Client: How can a nanobody grip a mostly helical surface where small nonpolar side chains lie among charged ones? My target is damage-inducible protein CinA from Alphaproteobacteria.

Target: MQKSDPLSQPDIADRAKSVLEKLCARDIHIATAESCTGGLVAALLTDIEGCSHAFERGFVSYTDQSKHQLLGVDRALLDACGAVSRPVAIAMAEGVMARSGAQIAVSTTGFAGPGRPEDEEGLVHFALAREGCNTVHRAESFGAIGRDAIRQRCLETILDMLEESLT

Starting nanobody: QLQLQESGPGLVKPSETLSLTCTVSGGSIDLDYDSVGWIRQPPGKGLEWIGHIYAVGITKYNPSLENRVTISVDTSKNQFSLKLSSVTAADTAVYYCARLMIVTPKVLHRGQGTLVTVSS

Here is the predicted structure of the unmutated complex.
Amino acid sequence: MQKSDPLSQPDIADRAKSVLEKLCARDIHIATAESCTGGLVAALLTDIEGCSHAFERGFVSYTDQSKHQLLGVDRALLDACGAVSRPVAIAMAEGVMARSGAQIAVSTTGFAGPGRPEDEEGLVHFALAREGCNTVHRAESFGAIGRDAIRQRCLETILDMLEESLT
Amino acid sequence: QLQLQESGPGLVKPSETLSLTCTVSGGSIDLDYDSVGWIRQPPGKGLEWIGHIYAVGITKYNPSLENRVTISVDTSKNQFSLKLSSVTAADTAVYYCARLMIVTPKVLHRGQGTLVTVSS
Repeated sequence: MQKSDPLSQPDIADRAKSVLEKLCARDIHIATAESCTGGLVAALLTDIEGCSHAFERGFVSYTDQSKHQLLGVDRALLDACGAVSRPVAIAMAEGVMARSGAQIAVSTTGFAGPGRPEDEEGLVHFALAREGCNTVHRAESFGAIGRDAIRQRCLETILDMLEESLT
Repeated sequence: QLQLQESGPGLVKPSETLSLTCTVSGGSIDLDYDSVGWIRQPPGKGLEWIGHIYAVGITKYNPSLENRVTISVDTSKNQFSLKLSSVTAADTAVYYCARLMIVTPKVLHRGQGTLVTVSS
């Protein structure tokens, strides 16, 4: 129970607080585009008192259709590369920026649990878009370690990317 | 940092094809990561997005130009190009090659620009 709740990990909460404090101090707003994390990144970024107003908005886009409709991800891109891919993660993050007042946007898309036989459980793509900067991408293969563990690793990766962007 | 440099003729006759090349230095073009393309600024007007190319070669073009525009990439030369067919005086502009966001044509980084005049 305790190890399977991504939001209850003490270092995650402390890191999120530090990130939000930097965003607030710099008057930077952040937005999220989530698929496999189901809204957990947004939940993490709204759970910190005093600085959560840095979070501007979040989109949960669990289907290809919603990625296209909500975030403007090109249907041809989804057809050619699949939703769990580098260019789709980048398009999701940039789509959020286009549809928000945020200066930083992050995205997650991947397989957080068992799925079809051809799906690589634990494969997750991430992107961070920032005004005036090249969009940054990461891919991680966490393995078949379970939905909660995979989602925990996703939060850690997003925090890594945010910390790097704010240094 | 990537550096972008436009090259090509500065004068093009009406009805002909405007052809420009962007040479990239300071890094390699990677379409899975980079969205690259072209913008222009006609005299006395704002910036106008022409189009861009990204991912597996997916192109997006300004609807007002799409029947006349071709953008292509040659990764072996670290170059991408613009061809705009059937030009008129309205196509006179400063042309910039650029890195752009994938979903929207927001300019992330652009070259110095090159003036192309369409005149007989």

Consultant: It must cover nonpolar patches while giving partners to the polar groups it buries. Every structure and outcome here comes from prediction, not measurement. Numbering is sequential along each chain, and all mutations are the binder's.

Client: What does Y54A in CDR2 do?

Consultant: It scores far below the start, our initial baseline. The binder's Tyr54 hydrogen-bonds to target Asp74 and rests against Leu77. Alanine has neither hydroxyl nor ring, which probably explains why the mutant has no reliable placement.

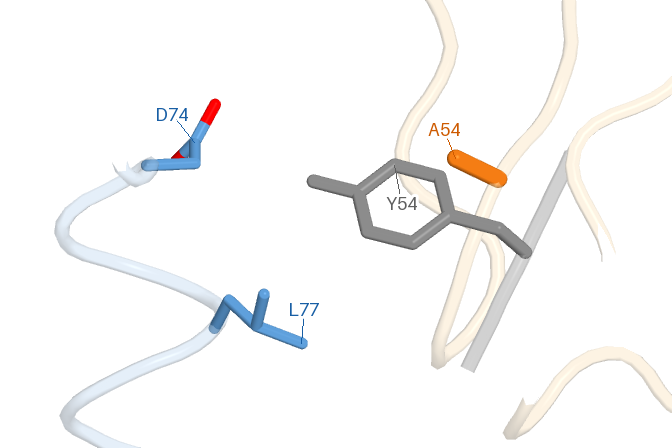
Y54A beside target Asp74 and Leu77, with the old side chain gray, the new one orange and target residues blue. Only one of the repeated predictions is pictured each time, with dashes for its possible hydrogen bonds; the description keeps to bonds found in a majority of the models.

Client: And D32L+Y33A+K60R+L108T, across all three loops?

Consultant: That is a poorer predicted binder, with uncertain docking. The binder's Tyr33 lay against target Arg86, Ile90 and Thr135 through His137, hydrogen-bonding to the backbone of Thr135 and Val136. The other replaced residues only grazed the target, but none of the mutations is isolated.

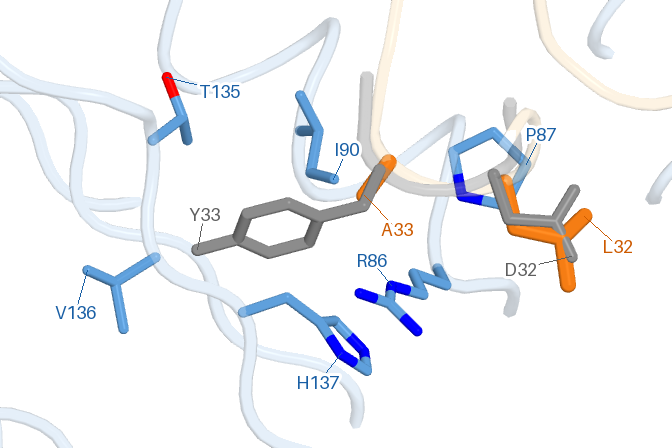
Y33A and D32L with target Arg86, Pro87, Ile90 and Thr135 through His137.

Client: What about D32Y+I58G+I102W+V103Q?

Consultant: The calculation strongly disfavors it and settles on no arrangement. Three nonpolar binder contacts change together: Ile58 on target Ala76 and Leu77, Ile102 on target Ile90, and Val103 on target Gly72, Ala91 and Gly95. Glycine removes packing and tryptophan may crowd, though the blame cannot be divided.

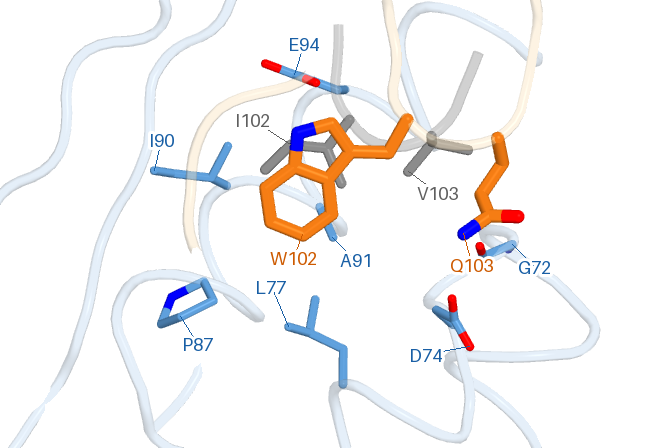
V103Q and I102W near target Gly72, Ile90, Ala91 and Glu94.

Client: How does Y33E+V103N fare?

Consultant: It scores above the start and becomes the baseline. In CDR3, Asn103 keeps valine's contact with target Ala91 and Gly95 and adds hydrogen bonds to the backbone of Leu71 and Ala91, while its own backbone bonds to target Glu94. A small amide plausibly suits this exposed backbone. In CDR1, Glu33 gives up tyrosine's packing and hydrogen bonds, while Asp32 settles against target Pro87. Either mutation could contribute.

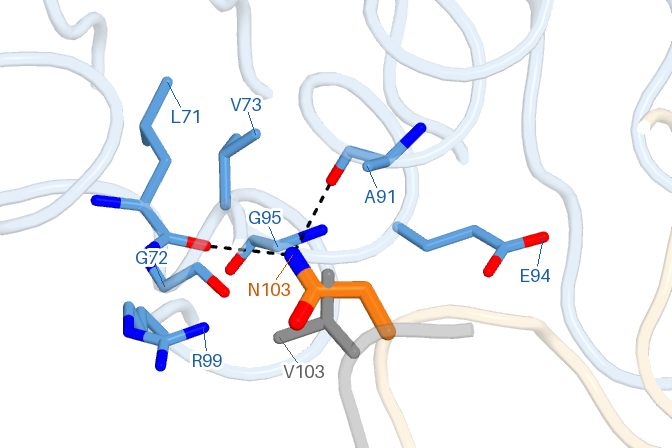
V103N among target Leu71, Gly72, Ala91, Glu94 and Gly95.

Client: From there, D30P+Y54F+N103D+T104I?

Consultant: It is computed to be very unfavorable, and its position is unresolved. The binder loses Asp30's salt bridge to target Arg86 and Tyr54's hydroxyl for target Asp74. Its new Asp103 would also bring negative charge near target Glu94. Any of these might hurt.

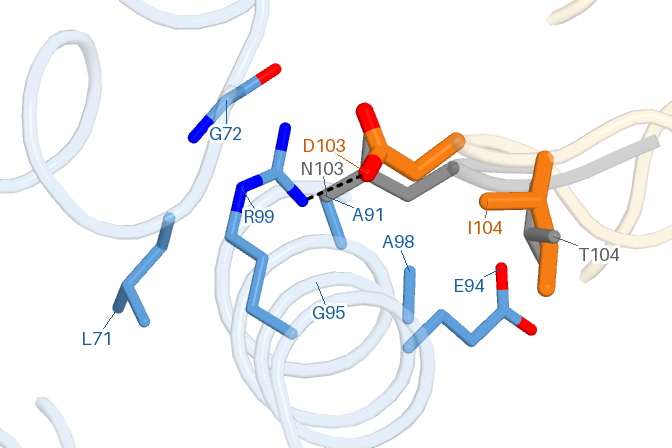
N103D and T104I near target Leu71, Ala91, Glu94 and Ala98.

Client: What of I58P alone, in CDR2?

Consultant: This is a much poorer predicted binder, without a dependable fit. The binder's Ile58 covers target Asp74, Ala76 and Leu77. Proline reaches less far and constrains the backbone, so packing, loop shape or both may suffer.

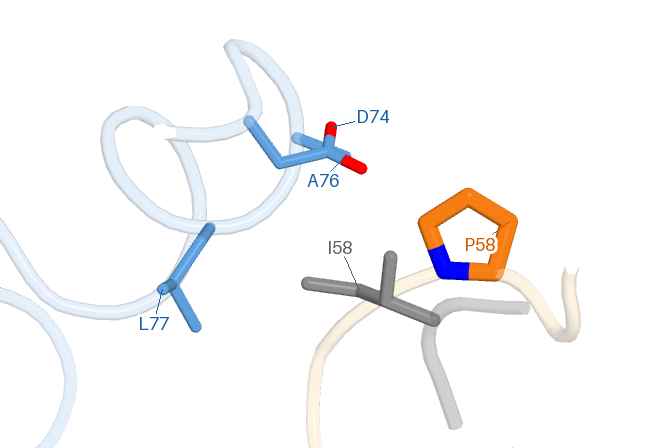
I58P beside target Asp74, Ala76 and Leu77.

Client: And Y54P+K106G?

Consultant: It scores far below the baseline, with no clear docking. The binder's Lys106 only brushes target Glu131. Losing Tyr54's hold on target Asp74 and Leu77 could suffice, as Y54A suggests.

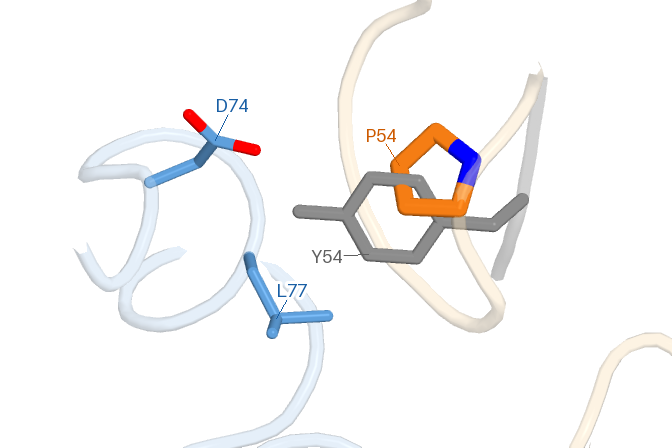
Y54P overlaid on the earlier pose, with target Asp74 and Leu77.

Client: What happens with K106P+L108T in CDR3?

Consultant: The pair is heavily disfavored by the calculation and cannot be placed reliably. The binder's Lys106 and Leu108 merely skim target Glu131, Cys133 and Asn134, so contacts do not explain this. Proline might distort the loop.

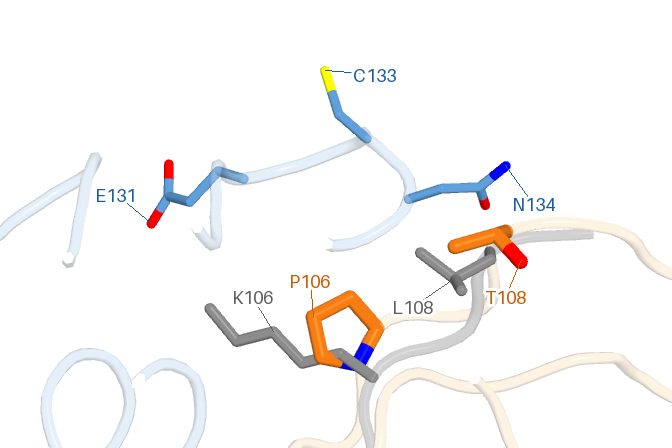
L108T and K106P overlaid on the earlier pose, with target Glu131, Cys133 and Asn134.

Client: How about D32W+Y54K+A55Y+M101Y?

Consultant: Predicted binding is far poorer, and no trustworthy complex emerges. Besides losing Tyr54, the binder gains bulky rings where Asp32 met target Pro87, Ala55 grazed target Leu77, and flexible Met101 lay along target Glu94 and Met97. Crowding may compound the loss.

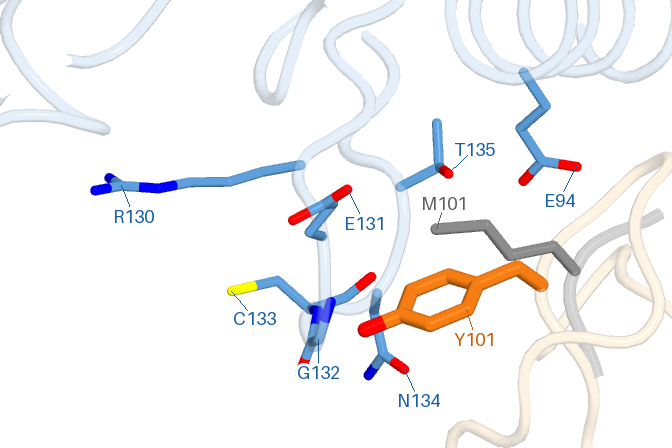
M101Y overlaid on the earlier pose, near target Glu94 and Arg130 through Thr135.

Client: And D30N+D32N+Y54P+L108P?

Consultant: This too is computed to be very unfavorable, leaving the geometry uncertain. The binder's neutral Asn30 cannot keep the salt bridge to target Arg86, and Tyr54 is gone again. The prolines may add strain.

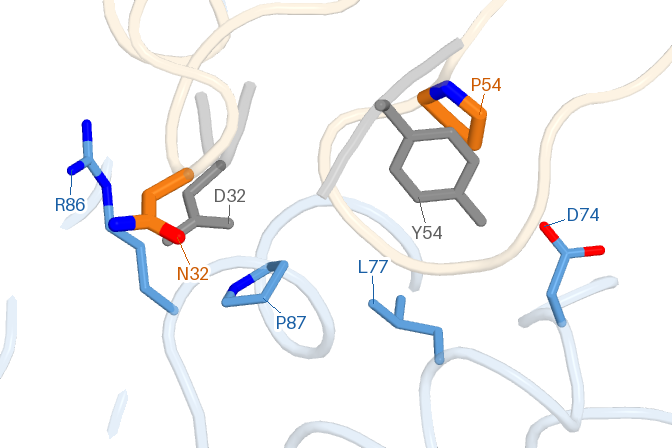
Y54P and D32N overlaid on the earlier pose, with target Asp74, Leu77, Arg86 and Pro87.

Client: What does K60R+I102R+T104N+K106V give?

Consultant: A mutant scoring far below the baseline, with no settled orientation. The binder's Ile102 leans on target Ile90 while its backbone bonds to Glu94, and charged arginine probably suits that nonpolar contact poorly. The other positions touch only lightly, but cannot be cleared.

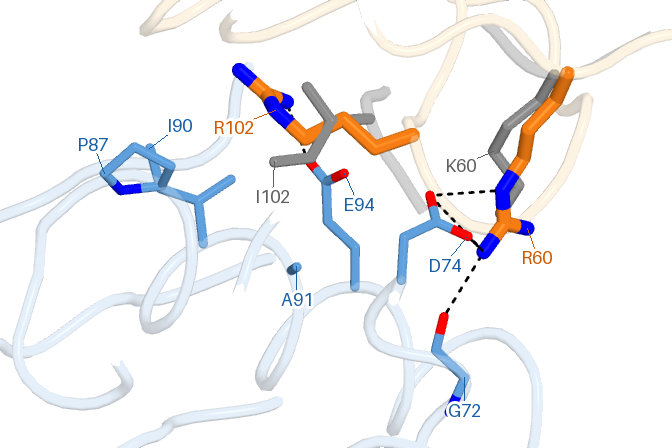
I102R and K60R with target Gly72, Asp74, Ile90 and Glu94.

Client: What about E33Y+L100F+N103V+K106E?

Consultant: The calculation strongly disfavors it and finds no convincing fit. It undoes the earlier gain, removing the Asn103 amide that bonds to target backbone. The binder's Glu106 might also repel target Glu131, while Leu100 had no steady contact to lose.

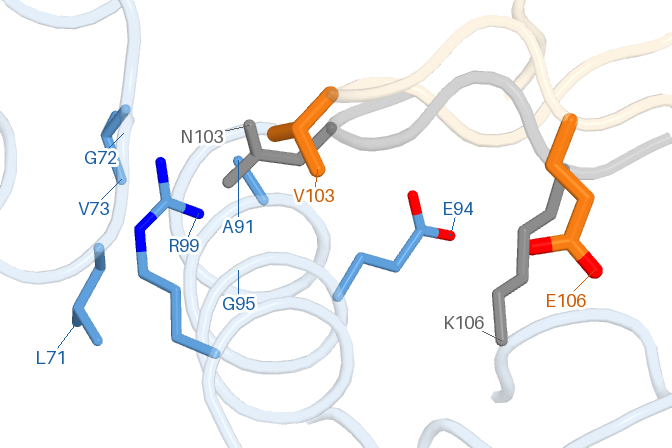
N103V and K106E, with target Leu71, Ala91, Glu94 and Gly95.

Client: And D32Q+I58H?

Consultant: It is a much poorer predicted binder, its placement doubtful. The changes affect Asp32's contact with target Pro87 and Ile58's with target Asp74, Ala76 and Leu77. A polar ring may replace isoleucine badly, consistent with the glycine and proline mutants there.

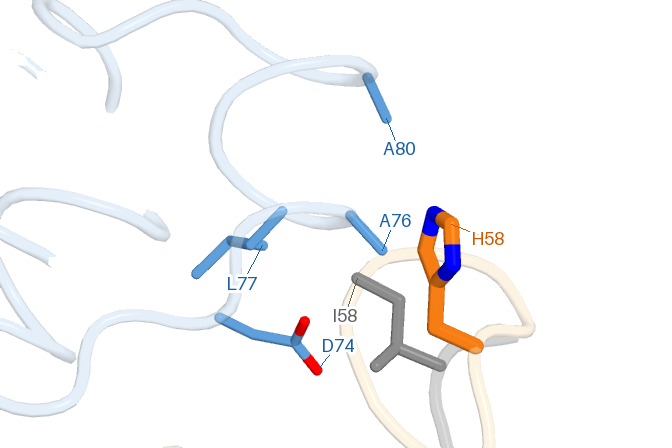
I58H beside target Asp74, Ala76, Leu77 and Ala80.

Client: What does D32Y do alone, in CDR1?

Consultant: It is computed to be favorable and becomes the baseline. The binder's Tyr32 keeps the contact with target Pro87 and also reaches Cys81, and a ring probably covers these nonpolar residues better than a carboxylate. The same mutation was in a strongly disfavored combination earlier, so a group's outcome need not hold for each member.

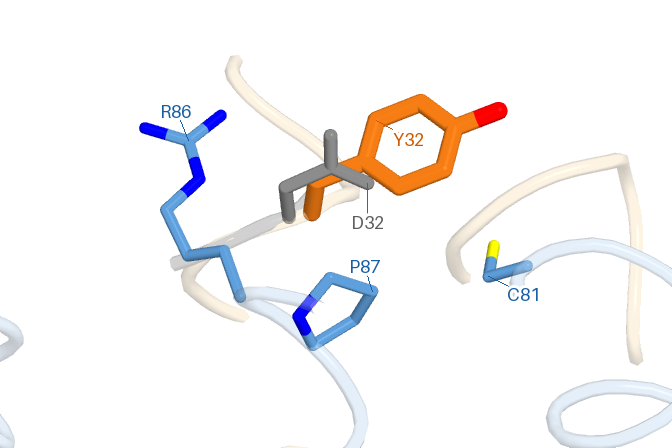
D32Y with target Cys81, Arg86 and Pro87.

Client: And D30E+E33L+S35I+T104P?

Consultant: It is favored by the calculation and carried forward. The new CDR1 residues make no steady target contact, and Pro104 in CDR3 only grazes target Ala98, as threonine did. Instead, the binder shifts. Its Asp34 takes over from Asp30 in the salt bridge to target Arg86, Val56 moves from target Ala80 to Cys81, and Ile58 gains target Ala80. Tyr32 loses its packing against target Cys81 and Pro87. The benefit seems indirect, and no single mutation can claim it.

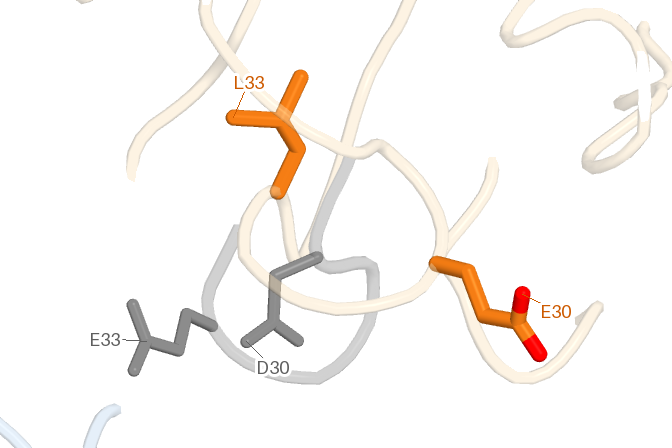
E33L and D30E, with the old binder overlaid on the new pose and no target residue close enough to draw.

Client: Which design is best overall?

Consultant: That one, carrying D30E+D32Y+Y33L+S35I+V103N+T104P. It scores far above the start, and its predicted interface is confident.

Final nanobody: QLQLQESGPGLVKPSETLSLTCTVSGGSIELYLDIVGWIRQPPGKGLEWIGHIYAVGITKYNPSLENRVTISVDTSKNQFSLKLSSVTAADTAVYYCARLMINPPKVLHRGQGTLVTVSS

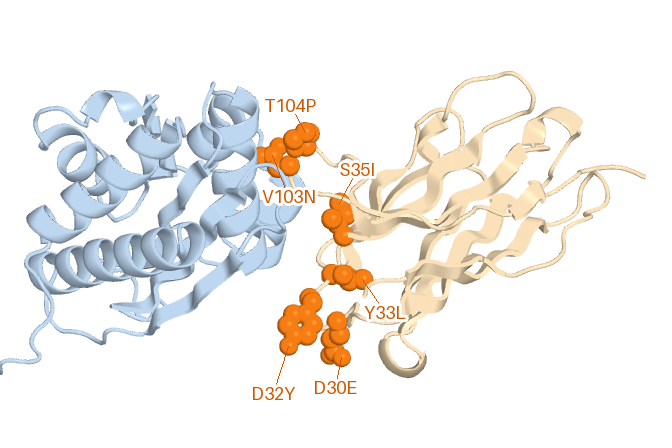
The final complex, with the target pale blue, the binder pale orange and side chains differing from the start as orange spheres.

Client: So what does this target want from a binder?

Consultant: The predictions favor an interface carried by CDR2 and CDR3. The clearest evidence is for binder Tyr54, offering a hydroxyl to target Asp74 and a ring to Leu77, and aliphatic Ile58, covering target Ala76, Leu77 and Ala80. Nearby, binder Val56 meets target Cys81, and Lys60 forms a salt bridge with target Asp74.

In CDR3, they favor nonpolar Ile102 against target Pro87, Ile90 and Ala91, and a neutral amide, Asn103, bonding to the backbone of target Leu71, Gly72 and Ala91. Both binder residues bond through their backbones to target Glu94, which binder Met101 also covers, while Arg99 bonds to target Asn134. CDR1 supplies an acidic partner for target Arg86.

The predictions argue against removing Tyr54 or replacing Ile58. Less certainly, because those mutations came in groups, they discourage charge at binder positions 102 and 103, large rings at 101 and 102, and changes at 106 and 108, despite their light contacts.